The target is a REase AHJR-like domain-containing protein from the Microgenomates group of bacteria, and the sequence used may be just one domain of it. The site is built around a β-strand near its C-terminus, together with neighboring strands, loops and helices, and it mixes nonpolar patches with charged side chains.

Target sequence: MDEHQKLVNLLIGALQKDGYEVLRAVGANYPDPYTIGRHEPDIIARDSTGLLVIGEAKTHDDISSERSQQQYLDFSSRVMSEGMLKGRPVPLHIIVPEGSSNLLRQTLSILGLSTKIGSKIFIWVE

The starting design, a 92-residue minibinder: QSLRAAFEEFARQFPADDAALLRRFQAGPGPSPSAVARIMAQFILFQAAERSGDPDLSDEVVHALVRSRMPAAHSERWERLLSGDQEYPVRR

Predicted complex (target, then binder):
Amino acid sequence: MDEHQKLVNLLIGALQKDGYEVLRAVGANYPDPYTIGRHEPDIIARDSTGLLVIGEAKTHDDISSERSQQQYLDFSSRVMSEGMLKGRPVPLHIIVPEGSSNLLRQTLSILGLSTKIGSKIFIWVE
Amino acid sequence: QSLRAAFEEFARQFPADDAALLRRFQAGPGPSPSAVARIMAQFILFQAAERSGDPDLSDEVVHALVRSRMPAAHSERWERLLSGDQEYPVRR
């Protein structure tokens, strides 16, 4: 199992322990994720209020890549498109390896996303 | 005062539709204290953004709003749950 898949599996388990329902995920006996915005996330989950949650796993070498930066911008801008929760931000949960969270925070800061950490973006560490 | 009671007190401060959503969260699969803190932050942020028209409120502003609206008896507990530098270990 490659490092990315290990991180995906760890985040799935952590979200389930926190009471989320995982609906779709890459490679973990779940249906494949669908595209949200312009990108396919690693995990699509739902909290008990019905709010969707996006999960994304990043290996150390991929955290600051241009592709990853576009994903952070896109996923962190998503809102519920319909229903009772229409307009509510869709949270973005990002898992990184132990020791990699400072690089993630630096990358998010360059993108102007630091103010979303703790409210719309949640950082998980192996 | 239990975390459940504190969450209910928090929920009562919101309009009926929002309070109902918060109560459904409590009624669902047992949310952890970290999940409770995240949901509270999201509700405060969304409400503040709706009132101001500004989606880019700082974490400090969000935390200040949560502090002003939580029961004083639990302020230290909420400070620990809403700390600005929290990272979530996946092994817990």

Structures and outcomes here are computed rather than measured, with each replacement judged by how favorable the predicted interface looks.

In the starting model, the binder's third helix lies across the site, presenting Arg38, Gln42, Phe43 and Phe46. Its second helix reaches the target's Thr49 and Arg88, while its tail, through Glu87, Tyr88 and Val90, runs alongside the target's Phe122 to Glu126. Each step makes one replacement in the binder and is compared with the running best, initially the starting design.

The first step, Gln42→Val, scores far below the starting design. Gln42, in the third helix, rests against the target's Pro91, whereas the valine variant cannot be placed on the target with confidence. Valine is shorter, has no side-chain hydrogen bonding and is less suited to helices, so lost reach and a weakened helix are both plausible causes.

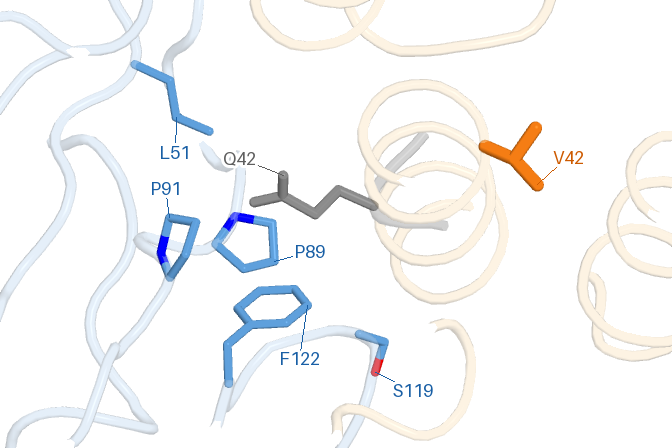
Gln42→Val overlaid on the earlier pose near target Leu51, Pro89, Pro91, Ser119 and Phe122, with the old side chain gray, the new one orange and target residues blue. The close-ups each come from a single predicted structure, whose polar contacts are dashed; only those that persist from model to model count as bonds in the text.

Ile39→Lys, in the same helix, brings a large predicted loss. Isoleucine only grazes the target's Asp47, and a lysine might be expected to pair with that acid, yet no reliable binding mode emerges. A nearby opposite charge does not guarantee a gain, perhaps because this position needs isoleucine's compact, nonpolar shape.

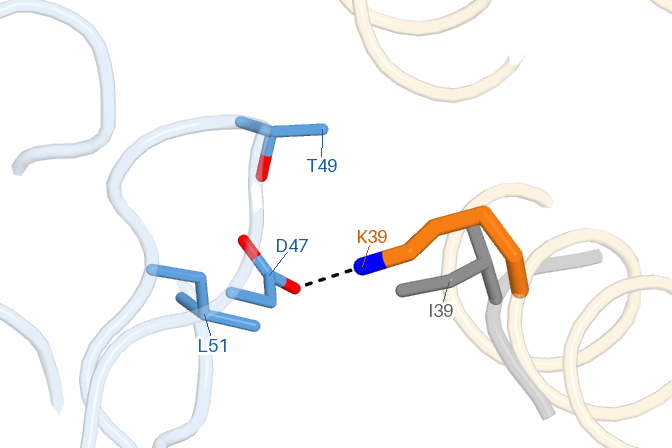
Ile39→Lys, shown with target Asp47, Thr49 and Leu51.

In the tail, Tyr88→Asp is predicted to be strongly deleterious. Tyr88 lies against the target's Phe122 and Trp124, and its backbone hydrogen-bonds with that of Ile123 and Val125, as in a β-sheet. With aspartate, the binder's placement becomes uncertain. A small, charged residue probably neither covers the aromatic patch nor supports the strand pairing.

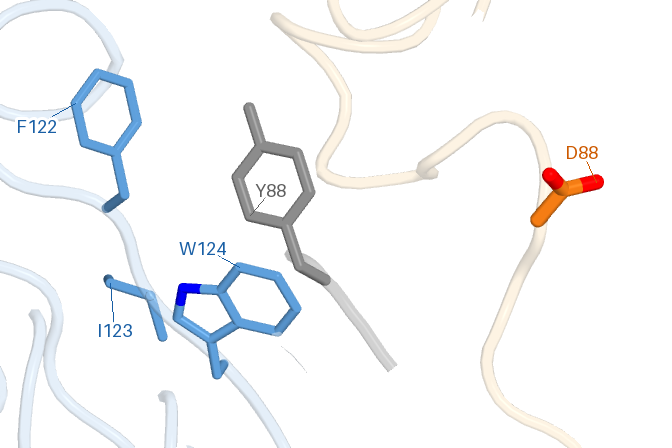
Tyr88→Asp overlaid on the earlier pose, with target Phe122, Ile123 and Trp124.

The next step, Ser58→Thr, underperforms badly in silico. Ser58 sits in the loop before the fourth helix and has no consistent contact with the target, yet one added methyl group leaves the complex without a dependable pose. The contacts do not explain this, though branching near the backbone may disturb the loop.

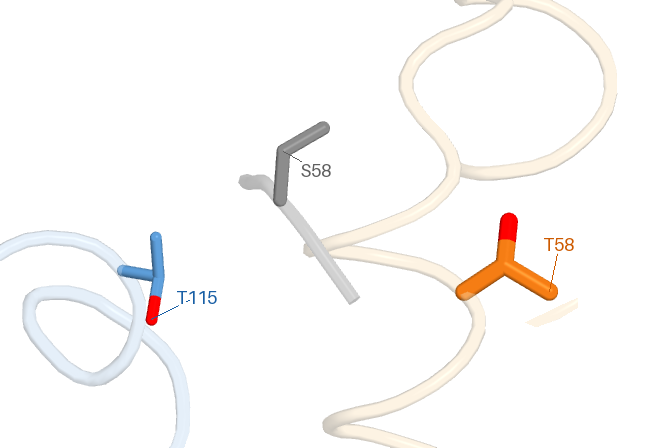
Ser58→Thr overlaid on the earlier pose, beside target Thr115.

Ile39→Leu is predicted to impair binding, though less severely than lysine did. Where isoleucine brushed the target's Asp47, the leucine variant again gives no trustworthy arrangement. Leucine matches isoleucine in size and hydrophobicity, so the two results together suggest that shape matters here. The starting design remains the running best.

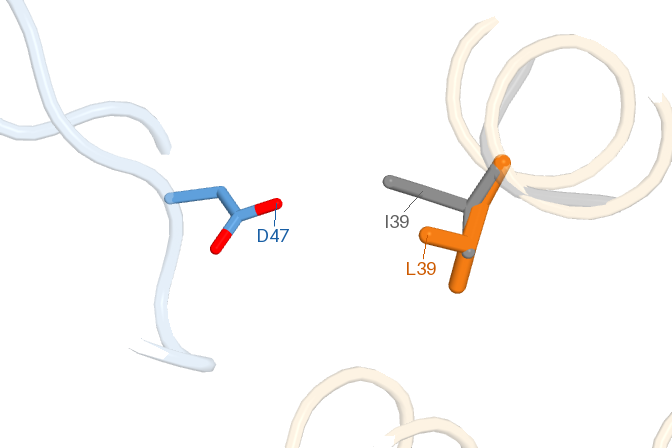
Ile39→Leu, shown with target Asp47.

Leu57→Pro scores above the starting design. Neither residue at this loop position keeps hold of the target, and the gains appear elsewhere: the binder's Pro31 meets the target's Ser48, Ser32 adds a backbone hydrogen bond with the target's Asp18, and Arg38 reaches the target's Trp124. Proline restricts the backbone and may steady the loop in a shape that seats the binder better. The replacement is carried forward into a new running best.

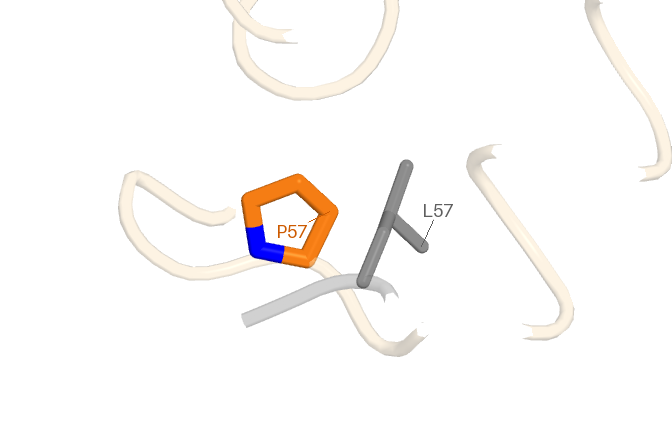
Leu57→Pro, with no target residue near enough to appear.

Back in the third helix, Ala41→Arg gives a predicted loss. Alanine sits against the target's Ser119, and arginine keeps that contact while also touching Gly118 and hydrogen-bonding to its backbone. However, the backbone bonds from the binder's Ser32 to the target's Asp18 and from Gly84 to the target's Arg105 disappear, as does the contact of Asp59 with the target's Thr115. The longer side chain seems to win local contacts by unsettling the wider fit.

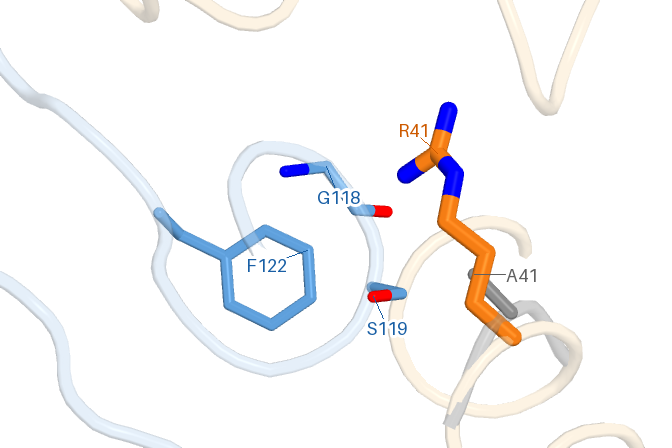
Ala41→Arg, shown with target Gly118, Ser119 and Phe122.

With Pro55→Thr, the design falls far below the running best in silico. Pro55 belongs to the same loop as Pro57 and makes no lasting contact with the target, but the variant has no well-defined pose. Proline's rigidity may help to organize this loop, although the contacts offer no direct explanation.

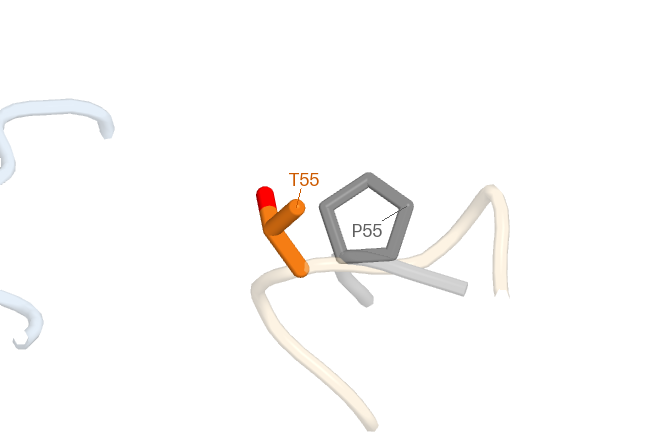
Pro55→Thr overlaid on the earlier pose, with no target residue within drawing range.

Gly84→Asn, at the start of the tail, is predicted to be deleterious. Asparagine preserves glycine's backbone hydrogen bond to the target's Arg105 and adds contact with Ile117, while the binder's Asp85 and Gln86 also bond to Arg105 through their backbones. Across the site, though, Ser32 loses its backbone bond with the target's Asp18, and Ile39 leaves the target's Asp47. A tighter grip at one edge apparently comes at the expense of the other.

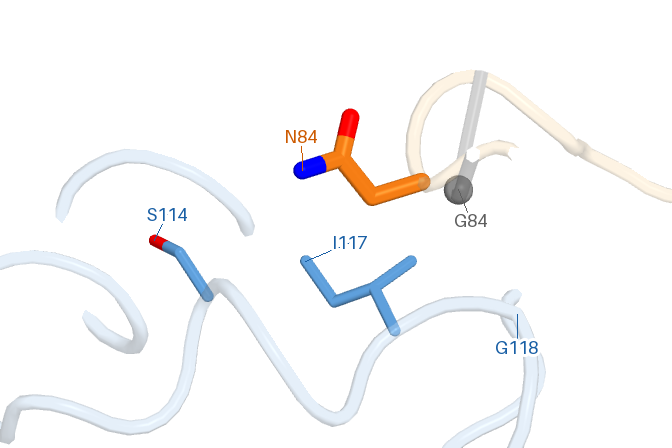
Gly84→Asn, shown with target Ser114, Ile117 and Gly118.

Next door, Asp85→Pro produces a large predicted loss. Aspartate lightly touches the target's Arg105, and proline makes no persistent contact. The binder's Arg92 picks up the target's Lys17, but Pro31 parts from the target's Ser48, and Ser32 loses both packing and its backbone bond with the target's Asp18. Proline may force an unsuitable bend into the approach to the paired strand, and it also removes a negative charge near an arginine.

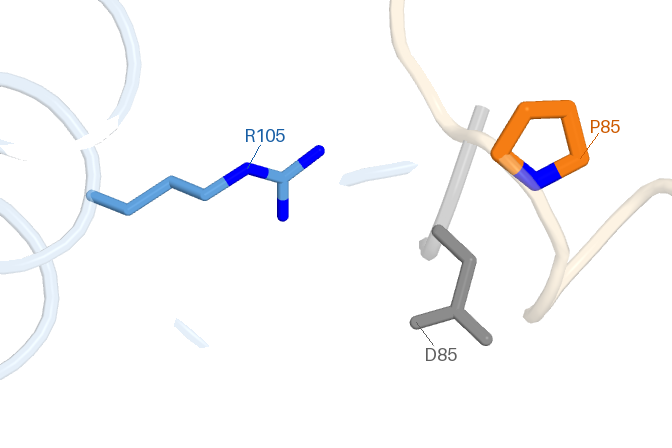
Asp85→Pro, shown with target Arg105.

Leu81→Tyr, in the fifth helix, scores well below the running best, a large drop. Both side chains merely skim the target's Gly118, so the ring adds nothing at the interface, and the same Pro31 and Ser32 contacts are lost as in the previous step. The extra bulk may disturb the binder's own packing, but the local contacts do not reveal the cause.

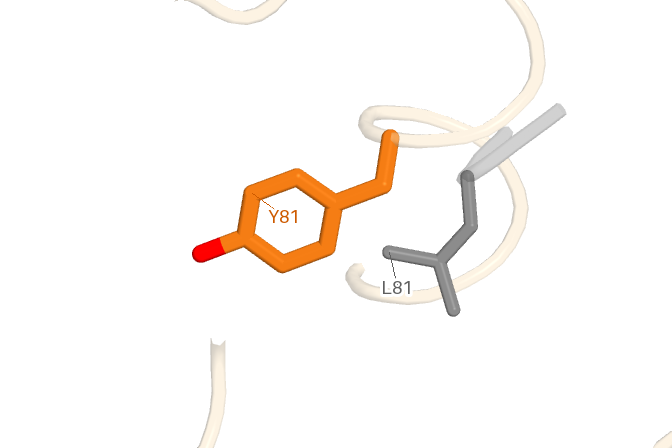
Leu81→Tyr, with no target residue close enough to show.

Arg38→Tyr is predicted to impair binding severely. From the third helix, Arg38 forms a salt bridge with the target's Asp18, hydrogen-bonds to Tyr20, and lies against Tyr20, His93, Phe122 and Trp124. The tyrosine variant finds no convincing position. Arginine's long, positively charged side chain suits an acid bordered by aromatic rings, and tyrosine probably cannot serve both parts of that surface.

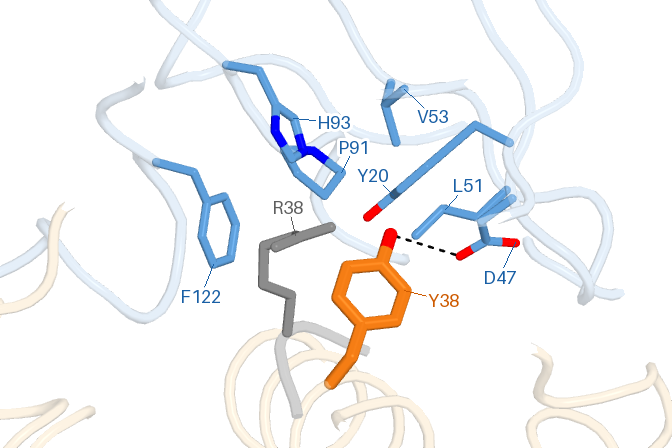
Arg38→Tyr, shown with target Tyr20, Asp47, Leu51, Val53, Pro91, His93 and Phe122.

Asp59→Thr, in the fourth helix, outperforms the running best in silico. Aspartate simply leans on the target's Thr115. Threonine makes a backbone-to-backbone hydrogen bond with Thr115, bonds to the backbone of Thr115, Ile117 and Ser119 and to the Ser119 side chain, and nestles against Gly118 and Ser119. Its small, neutral hydroxyl can both donate and accept hydrogen bonds, which probably suits this exposed backbone better than a carboxylate does.

The binder's Arg24, Gln42 and Ser58 also gain contacts, with the target's Met84, Ser119 backbone and Thr115 respectively. The Pro31 contact and the packing and backbone bond of Ser32 are lost, so these are evidently dispensable when enough is gained elsewhere. The running best now carries both Pro57 and Thr59.

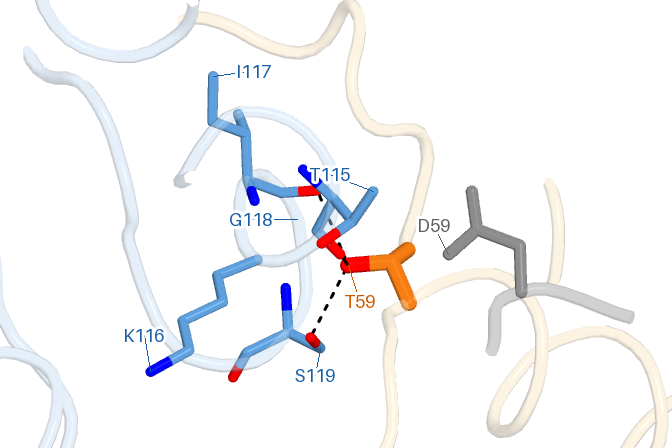
Asp59→Thr with the old binder overlaid on the new pose, beside target Thr115, Lys116, Ile117, Gly118 and Ser119.

Pro29→Ala, in the loop between the second and third helices, scores below this design. Proline has fleeting contact with the target's Gly19 and Ser48, which alanine does not sustain. The binder's Gln42 and Phe46 engage the target's Pro89, and Ser32 settles back against the target's Asp18, but the contacts that Arg24, Gln42 and Ser58 had just acquired are gone. A looser loop may let the binder shift.

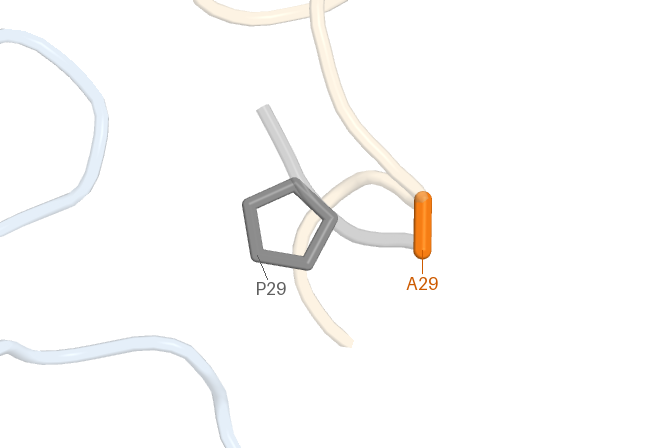
Pro29→Ala with the old binder overlaid on the new pose and no target residue near enough to draw.

Asp85→Pro, tried on the design containing Thr59, is again predicted to be strongly deleterious. Here Asp85 has a backbone hydrogen bond to the target's Arg105, which dwindles to a glancing touch with proline. The binder's Arg24, Leu45 and Ser58 also lose their contacts with the target's Met84, Ser119 and Thr115. Similar outcomes in two backgrounds support the inference that this stretch accommodates proline poorly.

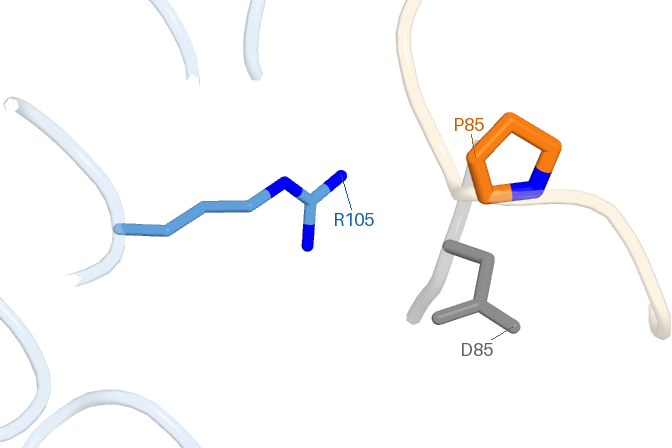
Asp85→Pro in the Thr59 background, shown with target Arg105.

Pro55→Thr also returns, and gives another large predicted loss. Unlike proline, threonine just reaches the target, at Lys120, and the interface rearranges. The binder's Leu21 trades the target's Thr49 for Met84, Phe43 meets the target's Arg88, and Thr59 bonds to the backbone of the target's Lys116, while Arg24 and Ala41 let go of the target's Met84 and Ser119. Both results fit a role for Pro55 in shaping the loop.

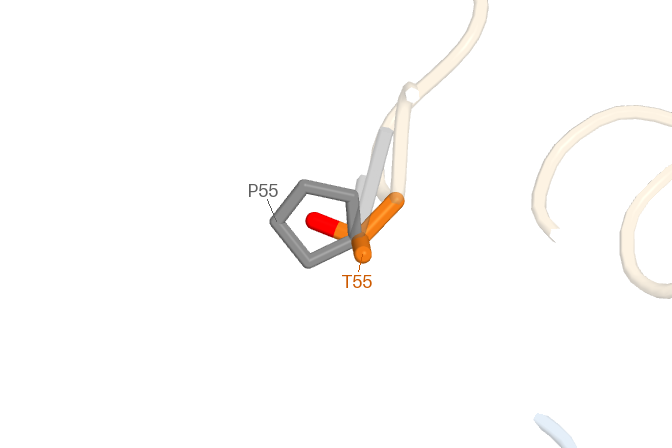
Pro55→Thr in the Thr59 background, with no target residue close enough to appear.

Revisiting Ala41→Arg puts the design far below the running best, a steeper fall than before. Alanine's contact with the target's Ser119 gives way to a complex that cannot be modelled with confidence. With Thr59 now also engaging Gly118 and Ser119, there may be even less room for a long side chain.

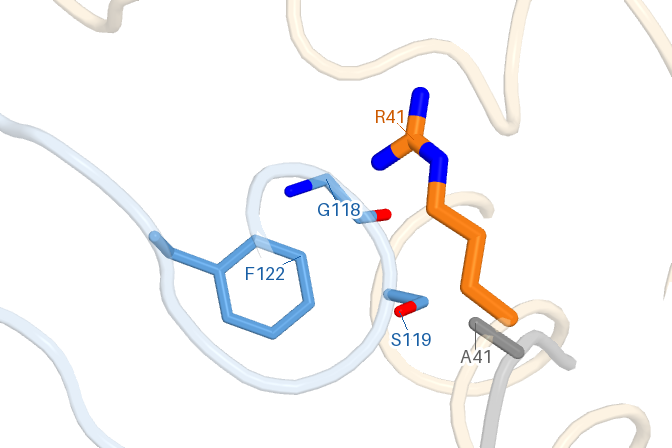
Ala41→Arg in the Thr59 background, shown with target Gly118, Ser119 and Phe122.

At the same position, Ala41→Pro underperforms by a wide margin in silico. Alanine's fit against the target's Ser119 is again replaced by an uncertain pose. Proline is small, but it lacks the backbone NH that a helix needs and tends to kink it. Together with the arginine results, this suggests that position 41 must be both small and helix-friendly.

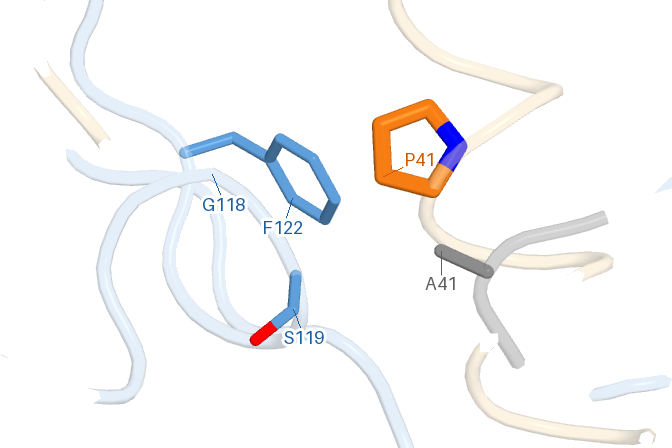
Ala41→Pro, shown with target Gly118, Ser119 and Phe122.

Phe46→Asp is predicted to impair binding sharply. The ring, farther along the third helix, covers the target's Gly87 and Arg88, and with aspartate no credible pose remains. Although an acid could in principle pair with Arg88, this loop seems to favor a broad, flat surface lying against its backbone and the arginine side chain.

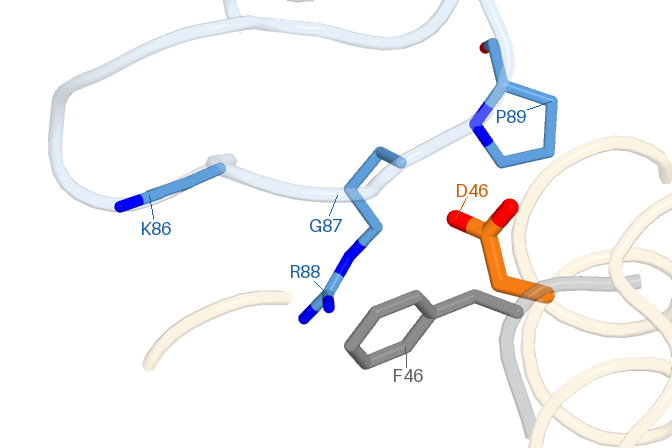
Phe46→Asp overlaid on the earlier pose, with target Lys86, Gly87, Arg88 and Pro89.

The best design overall combines Leu57→Pro and Asp59→Thr. It scores far above the start, and its interface is predicted with confidence.

Final sequence: QSLRAAFEEFARQFPADDAALLRRFQAGPGPSPSAVARIMAQFILFQAAERSGDPDPSTEVVHALVRSRMPAAHSERWERLLSGDQEYPVRR

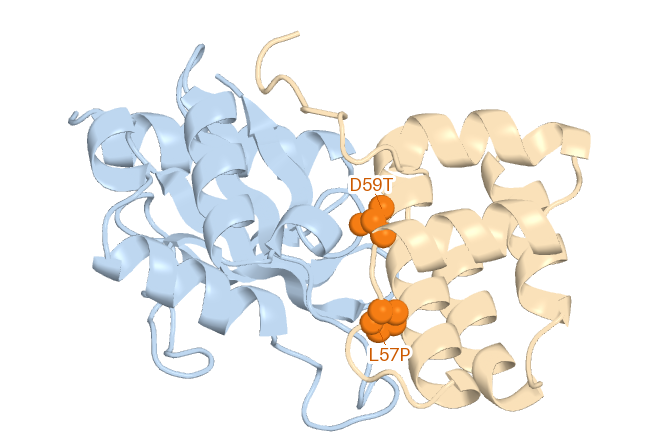
The final complex, with the target pale blue, the binder pale orange and the side chains that differ from the start as orange spheres.

The predictions favor a binder that holds this target in several places at once. In the third helix, they favor arginine at 38 for the target's Asp18 and its aromatic neighbors, isoleucine at 39, a small helix-forming residue at 41, glutamine's reach at 42, and an aromatic ring at 46 over the target's Gly87 and Arg88. In the tail, they favor an extended strand with an aromatic residue at 88 against the target's Phe122 and Trp124. The binder's Val90 fills a nonpolar patch there, and its Glu87 and Asp18 form salt bridges with the target's Arg105 and Arg88, although these three were never varied.

At the target's Thr115 to Ser119, the models prefer a small, neutral hydrogen-bonding side chain at binder position 59, preceded by a loop with prolines at 55 and 57 and serine at 58. They disfavor replacing either tested interface ring with an acid, adding bulk at 41, 81 or 84, removing the proline at 29, and introducing one at 41 or 85. Extra local contacts are predicted to help only when the fit across the whole site holds up.